# A minibinder against an Aureobasidium Clr2 domain protein

A phenylalanine on a short target helix gave this site its character, offering an aromatic surface among serines and charged loops. The target was a Cryptic loci regulator 2 N-terminal domain-containing protein from Aureobasidium, possibly just one domain of it. All structures and binding effects here came from computation, with nothing measured.

Target sequence: MVHVLFRNKRVAVRDIDLSQITSLESDPQHRPSAKSKYIPVPDSVFLELLTSSFNNHETAGSMVAELNCDRVRFVGGLPPGFACYEAPPKDGRHDRYIYGHHESTRNSFHADKLFRSFSSFVPHVYWIICDQVVIGNLPRGCKCFHCVAQRTPAPVNA

Starting binder, 63 residues: MTTKERVYALMDKLVEEDGVNFKTEQKRDDYIQASTFKILGEYPFDIHELYNLIYDYMYDKGL

Predicted structure:
Amino acid sequence: MVHVLFRNKRVAVRDIDLSQITSLESDPQHRPSAKSKYIPVPDSVFLELLTSSFNNHETAGSMVAELNCDRVRFVGGLPPGFACYEAPPKDGRHDRYIYGHHESTRNSFHADKLFRSFSSFVPHVYWIICDQVVIGNLPRGCKCFHCVAQRTPAPVNA
Amino acid sequence: MTTKERVYALMDKLVEEDGVNFKTEQKRDDYIQASTFKILGEYPFDIHELYNLIYDYMYDKGL
């Protein structure tokens, strides 16, 4: 736990190294096509973007309370099996995609389990962290779209 | 009609009805997730295909 000044207040910052979680479920084969013009995002940029996205997430208050800190800081390396790529710029936008959700390659014929923004990835990261630490109030499962979709039963036909 | 054409037509209607103005990436992402489940309540799309098509819609419309 590190205490820093933020906006003239002392804040408790938890340093988290996701690369130490070697047992997490992921798909290291889930990567852009060799024909894509996507550019790999450097690890340090990934960690900076994830730190910002996690701490600015609308549920960040509840997530950091459960982690017993005021903010998180992602350090070290990437979660094993995950990688980030930047799509070519369009209209000044720099869309970044996160690959590596488990069983993504197995589902290549239907739809890709791609995180198409950092904010959509944050709930999955939170679940990864909680799976590695004892958290007494964490409900049911990962709240990222892909994990929710995997748990959602097919609609019953009328 | 193709699946893409069907999804884009549904999204045109939803976006018009809701009057969207996304201030943040997260609000857009939350709307995409909510729209996916809303459409699945009425139409038997593949959930991941639908989700990705709604993202494509947002990208194409500059939302």
């Amino acid at each position: 736990m590190v205490h820093v000044l933020f906006r003239n207040k002392r804040v408790a910052v938890r340093d988290i190294d996701l690369s130490q979680i070697t047992s997490l479920e992921s798909d290291p084969q889930h990567r852009p096509s060799a024909k894509s013009k996507y550019i790999p995002v450097p690890d340090s940029v990934f960690l900076e973007l994830l730190t910002s996205s996690f701490n600015n997430h609308e549920t960040a208050g509840s997530m950091v309370a459960e982690l017993n800190c005021d903010r998180v800081r992602f350090v070290g390396g990437l979660p094993p099996g995950f990688a980030c790529y930047e799509a070519p710029p369009k209209d000044g936008r720099h869309d970044r995609y996160i690959y590596g959700h488990h069983e993504s390659t197995r589902n290549s014929f239907h739809a890709d389990k791609l995180f198409r923004s950092f904010s959509s990835f944050v709930p999955h990261v939170y679940w990864i962290i909680c799976d590695q630490v004892v958290i007494g109030n964490l409900p049911r499962g990962c709240k990222c779209f892909h994990c929710v979709a995997q748990r959602t039963p097919a609609p019953v036909n009328a | 009609m193709t699946t893409k054409e069907r999804v884009y037509a549904l999204m045109d209607k939803l976006v018009e009805e809701d009057g969207v103005n996304f201030k943040t990436e997260q609000k857009r992402d939350d709307y995409i997730q909510a729209s996916t489940f809303k459409i699945l309540g009425e139409y038997p799309f593949d959930i991941h295909e639908l989700y990705n098509l709604i993202y494509d819609y947002m990208y194409d419309k500059g939302l």

The binder met that phenylalanine, F145, with its second and third helices. Each round modified the best design so far, called the reference.

## The aromatic patch and the polar rim

Round 1 combined Q33I and D56Y, and the variant was predicted to bind less favorably than the reference. On helix 2, isoleucine lay against target F145, as glutamine had. On helix 3, the salt bridge from D56 to target R116 gave way to tyrosine packing. Binder N52 lost its backbone hydrogen bond to R116, while binder Y55 gained bonds to target D95 and Y97. Neither substitution could be blamed separately.

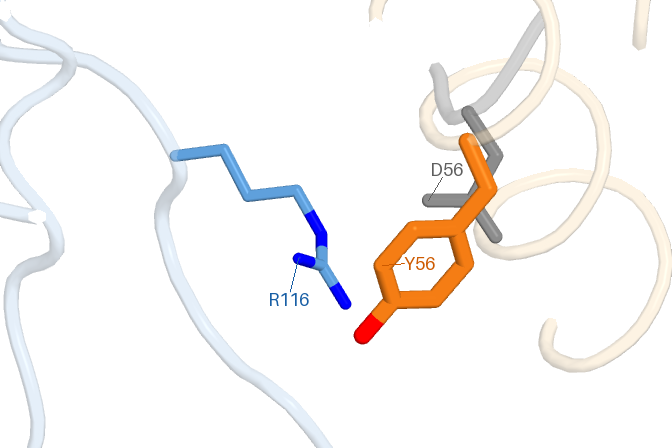
D56Y beside target R116, with the old side chain gray, the new one orange and target residues blue. The close-ups each come from a single predicted structure, whose polar contacts are dashed; a bond that most other predictions lack is treated as absent in the text.

Round 2 tried E25G, which seemed to hurt predicted binding. E25, on helix 2, had rested against target S117 and S119 and hydrogen-bonded to the latter's side chain and backbone. Glycine only grazed S119, so the lost fit was a plausible cause.

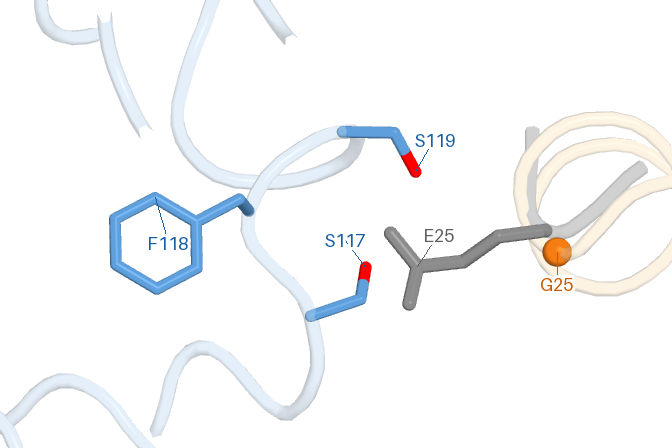
E25G with target S117, F118 and S119.

Round 3 paired Q26G with Y55E, and the variant was expected to bind far less avidly. Binder Q26 had hydrogen-bonded to target H57 and the E58 backbone, while Y55 on helix 3 had leaned on target R116. The variant could not be placed reliably, leaving its contacts unknown.

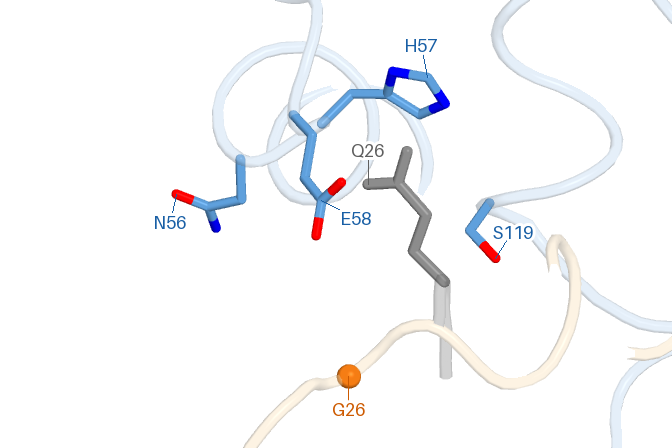
Q26G, overlaid on the earlier design's pose, with target N56, H57, E58 and S119.

Round 4 made K27A and D29E on helix 2, with a negative computed outcome. Alanine gave up the salt bridge from K27 to target E58. The longer glutamate traded the hydrogen bond from D29 to target S117 for contact with S120. Either loss could have mattered.

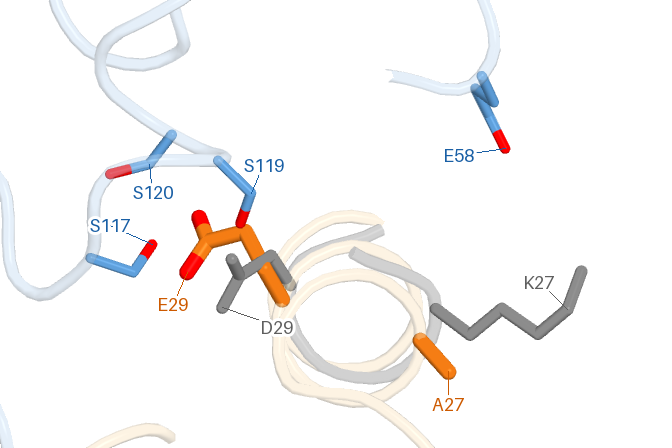
D29E and K27A with target E58, S117, S119 and S120.

In round 5, D29F was predicted to be neutral. The ring replaced the hydrogen bond to target S117 with packing against R116 and S117. Binder N52 and D56 lost their polar links to R116, while Y55 gained hydrogen bonds to target D95 and Y97. These gains and losses may have cancelled, and the original starting design remained the reference.

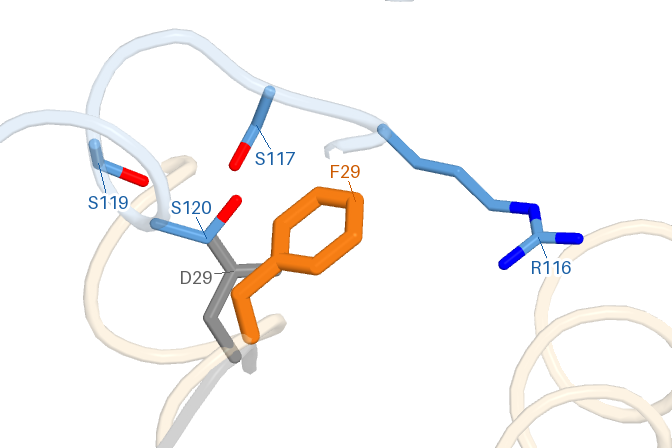
D29F with target R116, S117, S119 and S120.

## The loop before helix 3

Round 6 introduced Y43K, and the modelled effect was favorable. Neither side chain at this binder loop position held a steady contact with the target. Neighboring P44 newly touched target A158, but the contacts offered little explanation, and any benefit was presumably indirect. Y43K entered the reference.

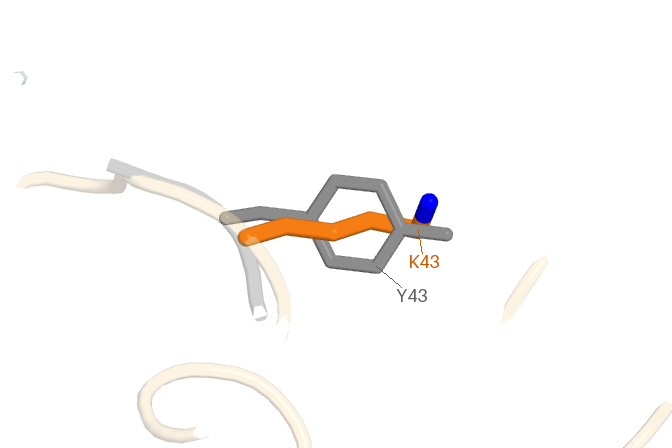
Y43K, with no target residue near enough to draw.

## Helix 2 against the target's loop and serines

In round 7, the Q26H variant was predicted to bind less favorably than the reference. Histidine still nestled against target H57 and E58, but hydrogen-bonded to the E58 side chain instead of its backbone. Binder E25 also lost a bond to target S119. Glutamine's flexible amide probably suited this loop better than a rigid ring.

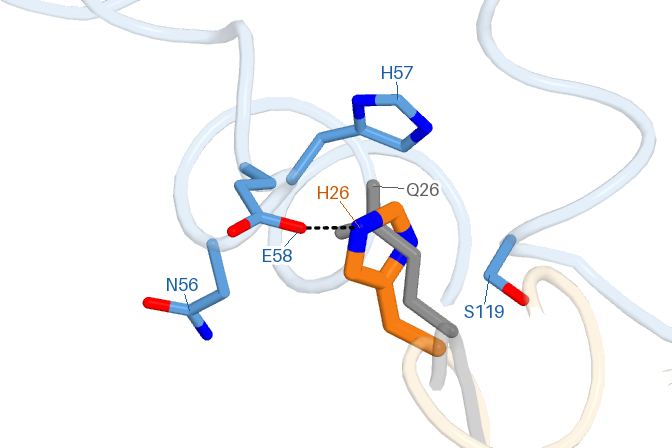
Q26H with target N56, H57, E58 and S119.

Round 8 tested D29N, which appeared to hurt predicted binding badly. Asparagine kept the hydrogen bonds that aspartate made to target S117 and S119 in this reference. Binder E25 lost its bond to the S119 backbone, and L40 gained contact with target P155. These shifts did not explain so large a drop, nor did lost charge alone, since phenylalanine had been tolerated.

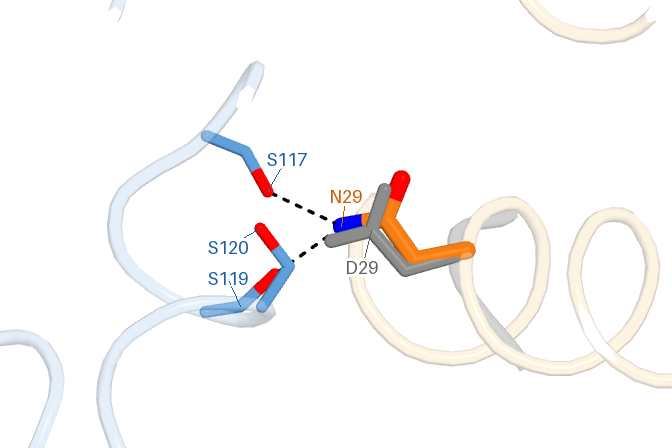
D29N with target S117, S119 and S120.

## Along helix 3

Round 9 brought I47A and I54L together, and the variant was predicted to bind more avidly. Binder I47 had pressed against target F145 and A149, which alanine only brushed. Position 54 made no lasting target contact with either side chain. Binder H48 now reached target H146, perhaps because the smaller neighbor let the helix settle differently. Both substitutions were carried forward, with the credit undivided.

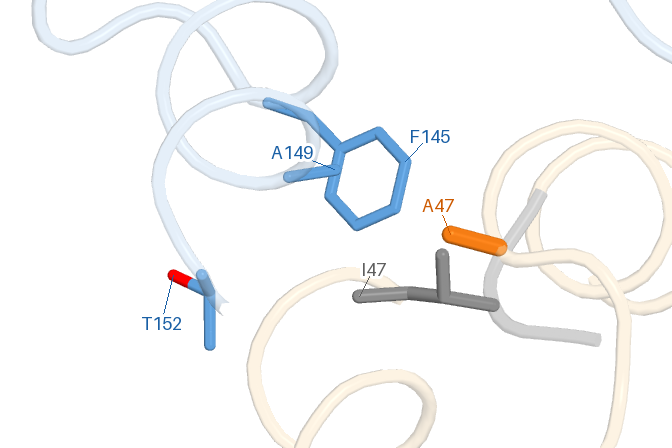
I47A with target F145, A149 and T152.

Round 10 combined K27T and N52L, and the computed outcome was negative. Threonine lost the salt bridge to target E58. Binder N52 had hydrogen-bonded to the target D112 backbone and, through its own backbone, to R116; leucine merely lay against D112 and L114. Losing polar partners on both helices was a reasonable explanation, though their shares were unresolved.

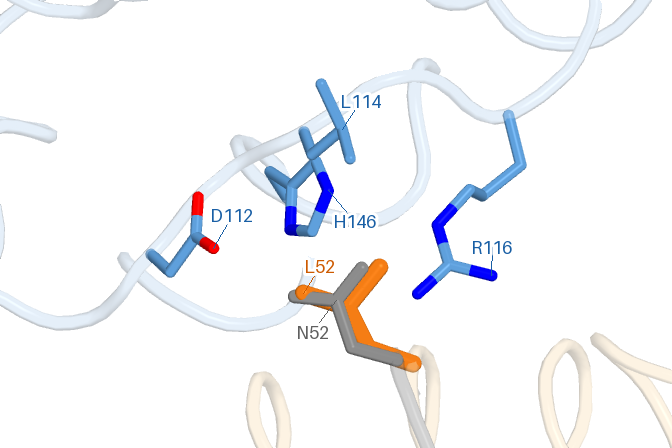
N52L with target D112, L114, R116 and H146.

In round 11, Y59R helped predicted binding. Near the end of helix 3, tyrosine had rested against target K90 and made a backbone hydrogen bond to it. Arginine kept the packing, hydrogen-bonded to the target P88 backbone instead, and formed a salt bridge with target D95. Its long, positively charged side chain apparently suited a recess offering both a carbonyl and a carboxylate. Y59R joined the reference.

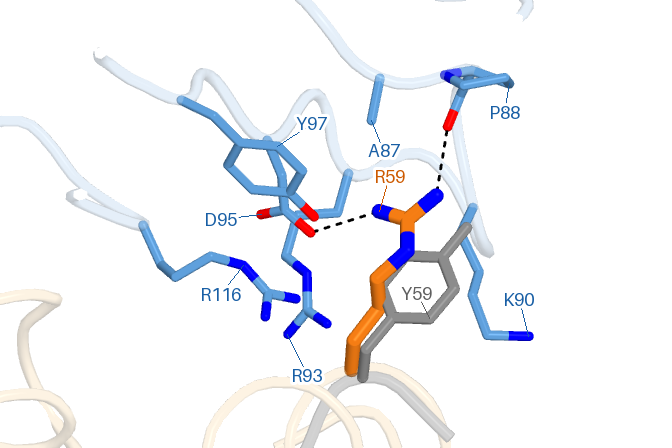
Y59R with target P88, K90, R93 and D95.

## The binder's C-terminus and the polar margins

Round 12 made L63F, with a neutral modelled effect. This terminal binder residue hydrogen-bonded to target R93 through its backbone before and after, so the side chain probably mattered little. Elsewhere, binder H48 gained contact with target A111 and E25 lost its hydrogen bonds to target S119. The reference kept leucine.

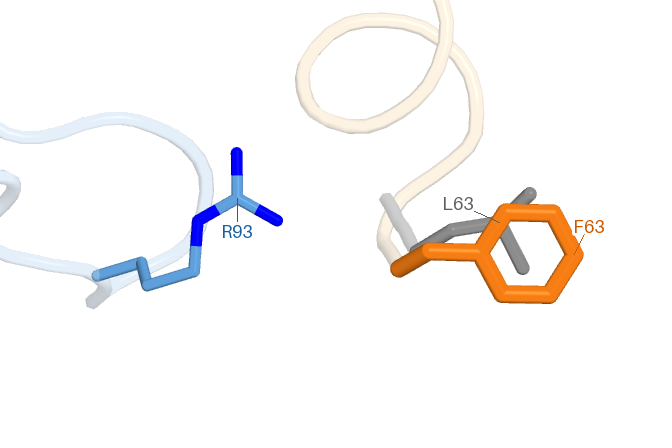
L63F beside target R93.

Round 13 paired D46S with R59Y, and the variant was predicted to bind far less favorably. D46, in the loop before helix 3, had lain against target H110, which serine scarcely reached. Tyrosine touched target K90 and D95 but lacked arginine's salt bridge and P88 hydrogen bond. New contacts, including a salt bridge from binder D60 to K90, did not compensate. The result agreed with round 11, although D46S may have contributed.

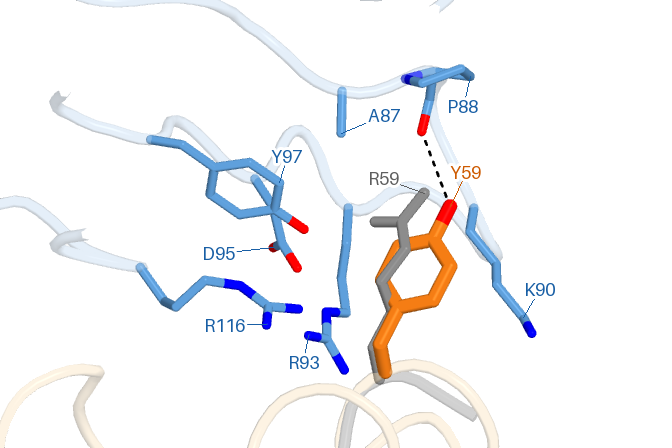
R59Y with target P88, K90, R93 and D95.

Round 14 tried D29Q, which looked very damaging to predicted binding. Like glutamate earlier, glutamine on helix 2 gave up the hydrogen bond to target S117 and touched S120. That loss could not be the whole story: phenylalanine had lost the bond harmlessly, and asparagine had kept it yet fared poorly.

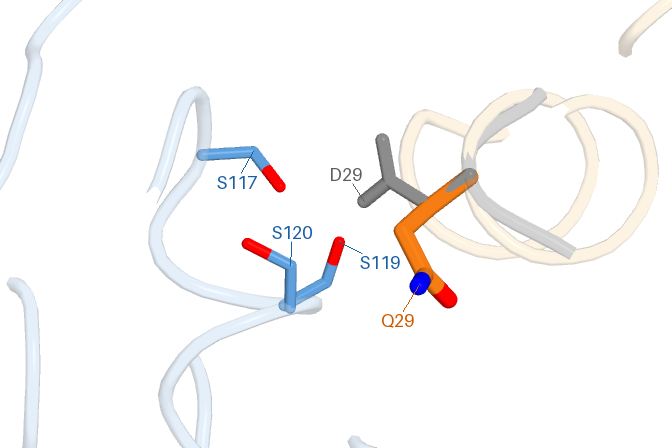
D29Q with target S117, S119 and S120.

In round 15, the L63Y variant was expected to bind about as well as the reference. The backbone bond to target R93 persisted, and binder H48 and E25 changed contacts just as with phenylalanine. This again suggested an undemanding terminal position, and leucine stayed.

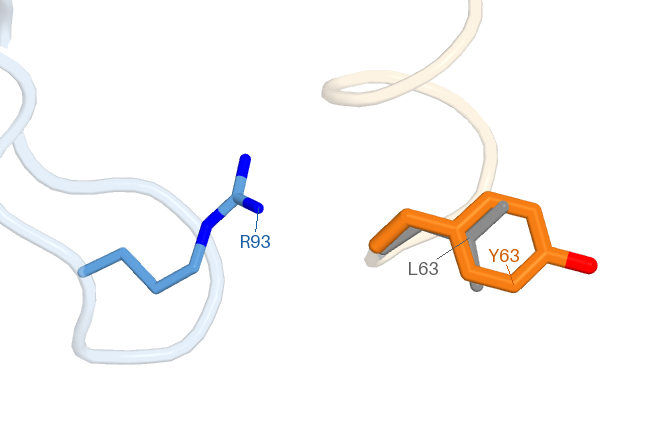
L63Y beside target R93.

Round 16 reversed a charge with E25K, and the computed outcome was negative. Lysine only skimmed target H94 and S119, giving up glutamate's packing and hydrogen bonds at the serines. As with glycine, the overall fit was the likelier cause, since the variants at position 63 had shed those hydrogen bonds without a net penalty.

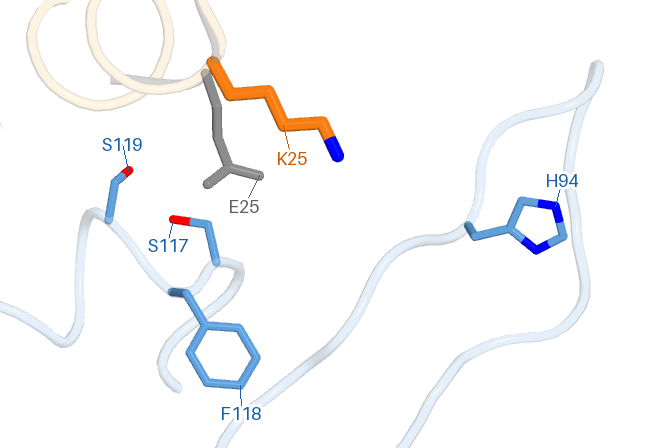
E25K with target H94, S117, F118 and S119.

## What the target wanted

The best design came from round 11 and carried Y43K, I47A, I54L and Y59R. It was predicted to bind far better than the start, with a confidently modelled interface.

Final binder: MTTKERVYALMDKLVEEDGVNFKTEQKRDDYIQASTFKILGEKPFDAHELYNLLYDYMRDKGL

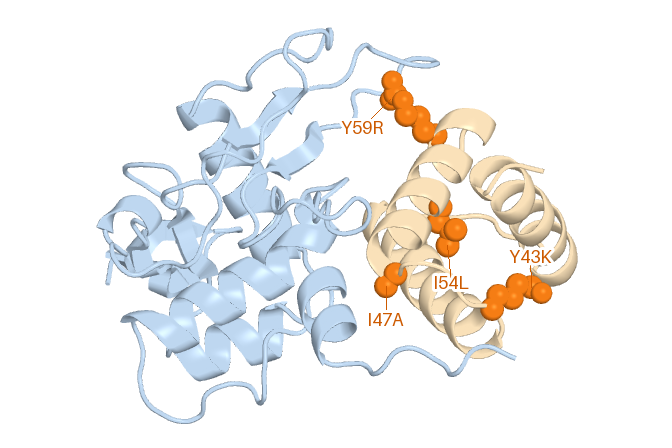
The final complex, with the target pale blue, the binder pale orange and side chains changed from the start as orange spheres.

In the model, binder Q33, T36, F37 and Y51 covered target F145, and H48 hydrogen-bonded to target H146. Most of these positions were never varied, so their importance was inferred from structure. The predictions favored lysine at binder position 43, and alanine at 47 together with leucine at 54, although none made substantial target contact.

Around that patch, the predictions favored specific polar side chains on the binder: glutamate at 25 against the target serines, glutamine at 26 against target H57 and E58, and arginine at 59 reaching target P88 and D95. At 29 they favored aspartate, with phenylalanine tolerated. Keeping binder K27, D46, N52, Y55 and D56 also looked prudent, though that evidence came from paired substitutions. Position 63 accepted leucine or either aromatic tested.

The predictions argued against glycine or lysine at 25, histidine at 26, a return to tyrosine at 59 and, most strongly among single substitutions, an amide at 29, however conservative it looked.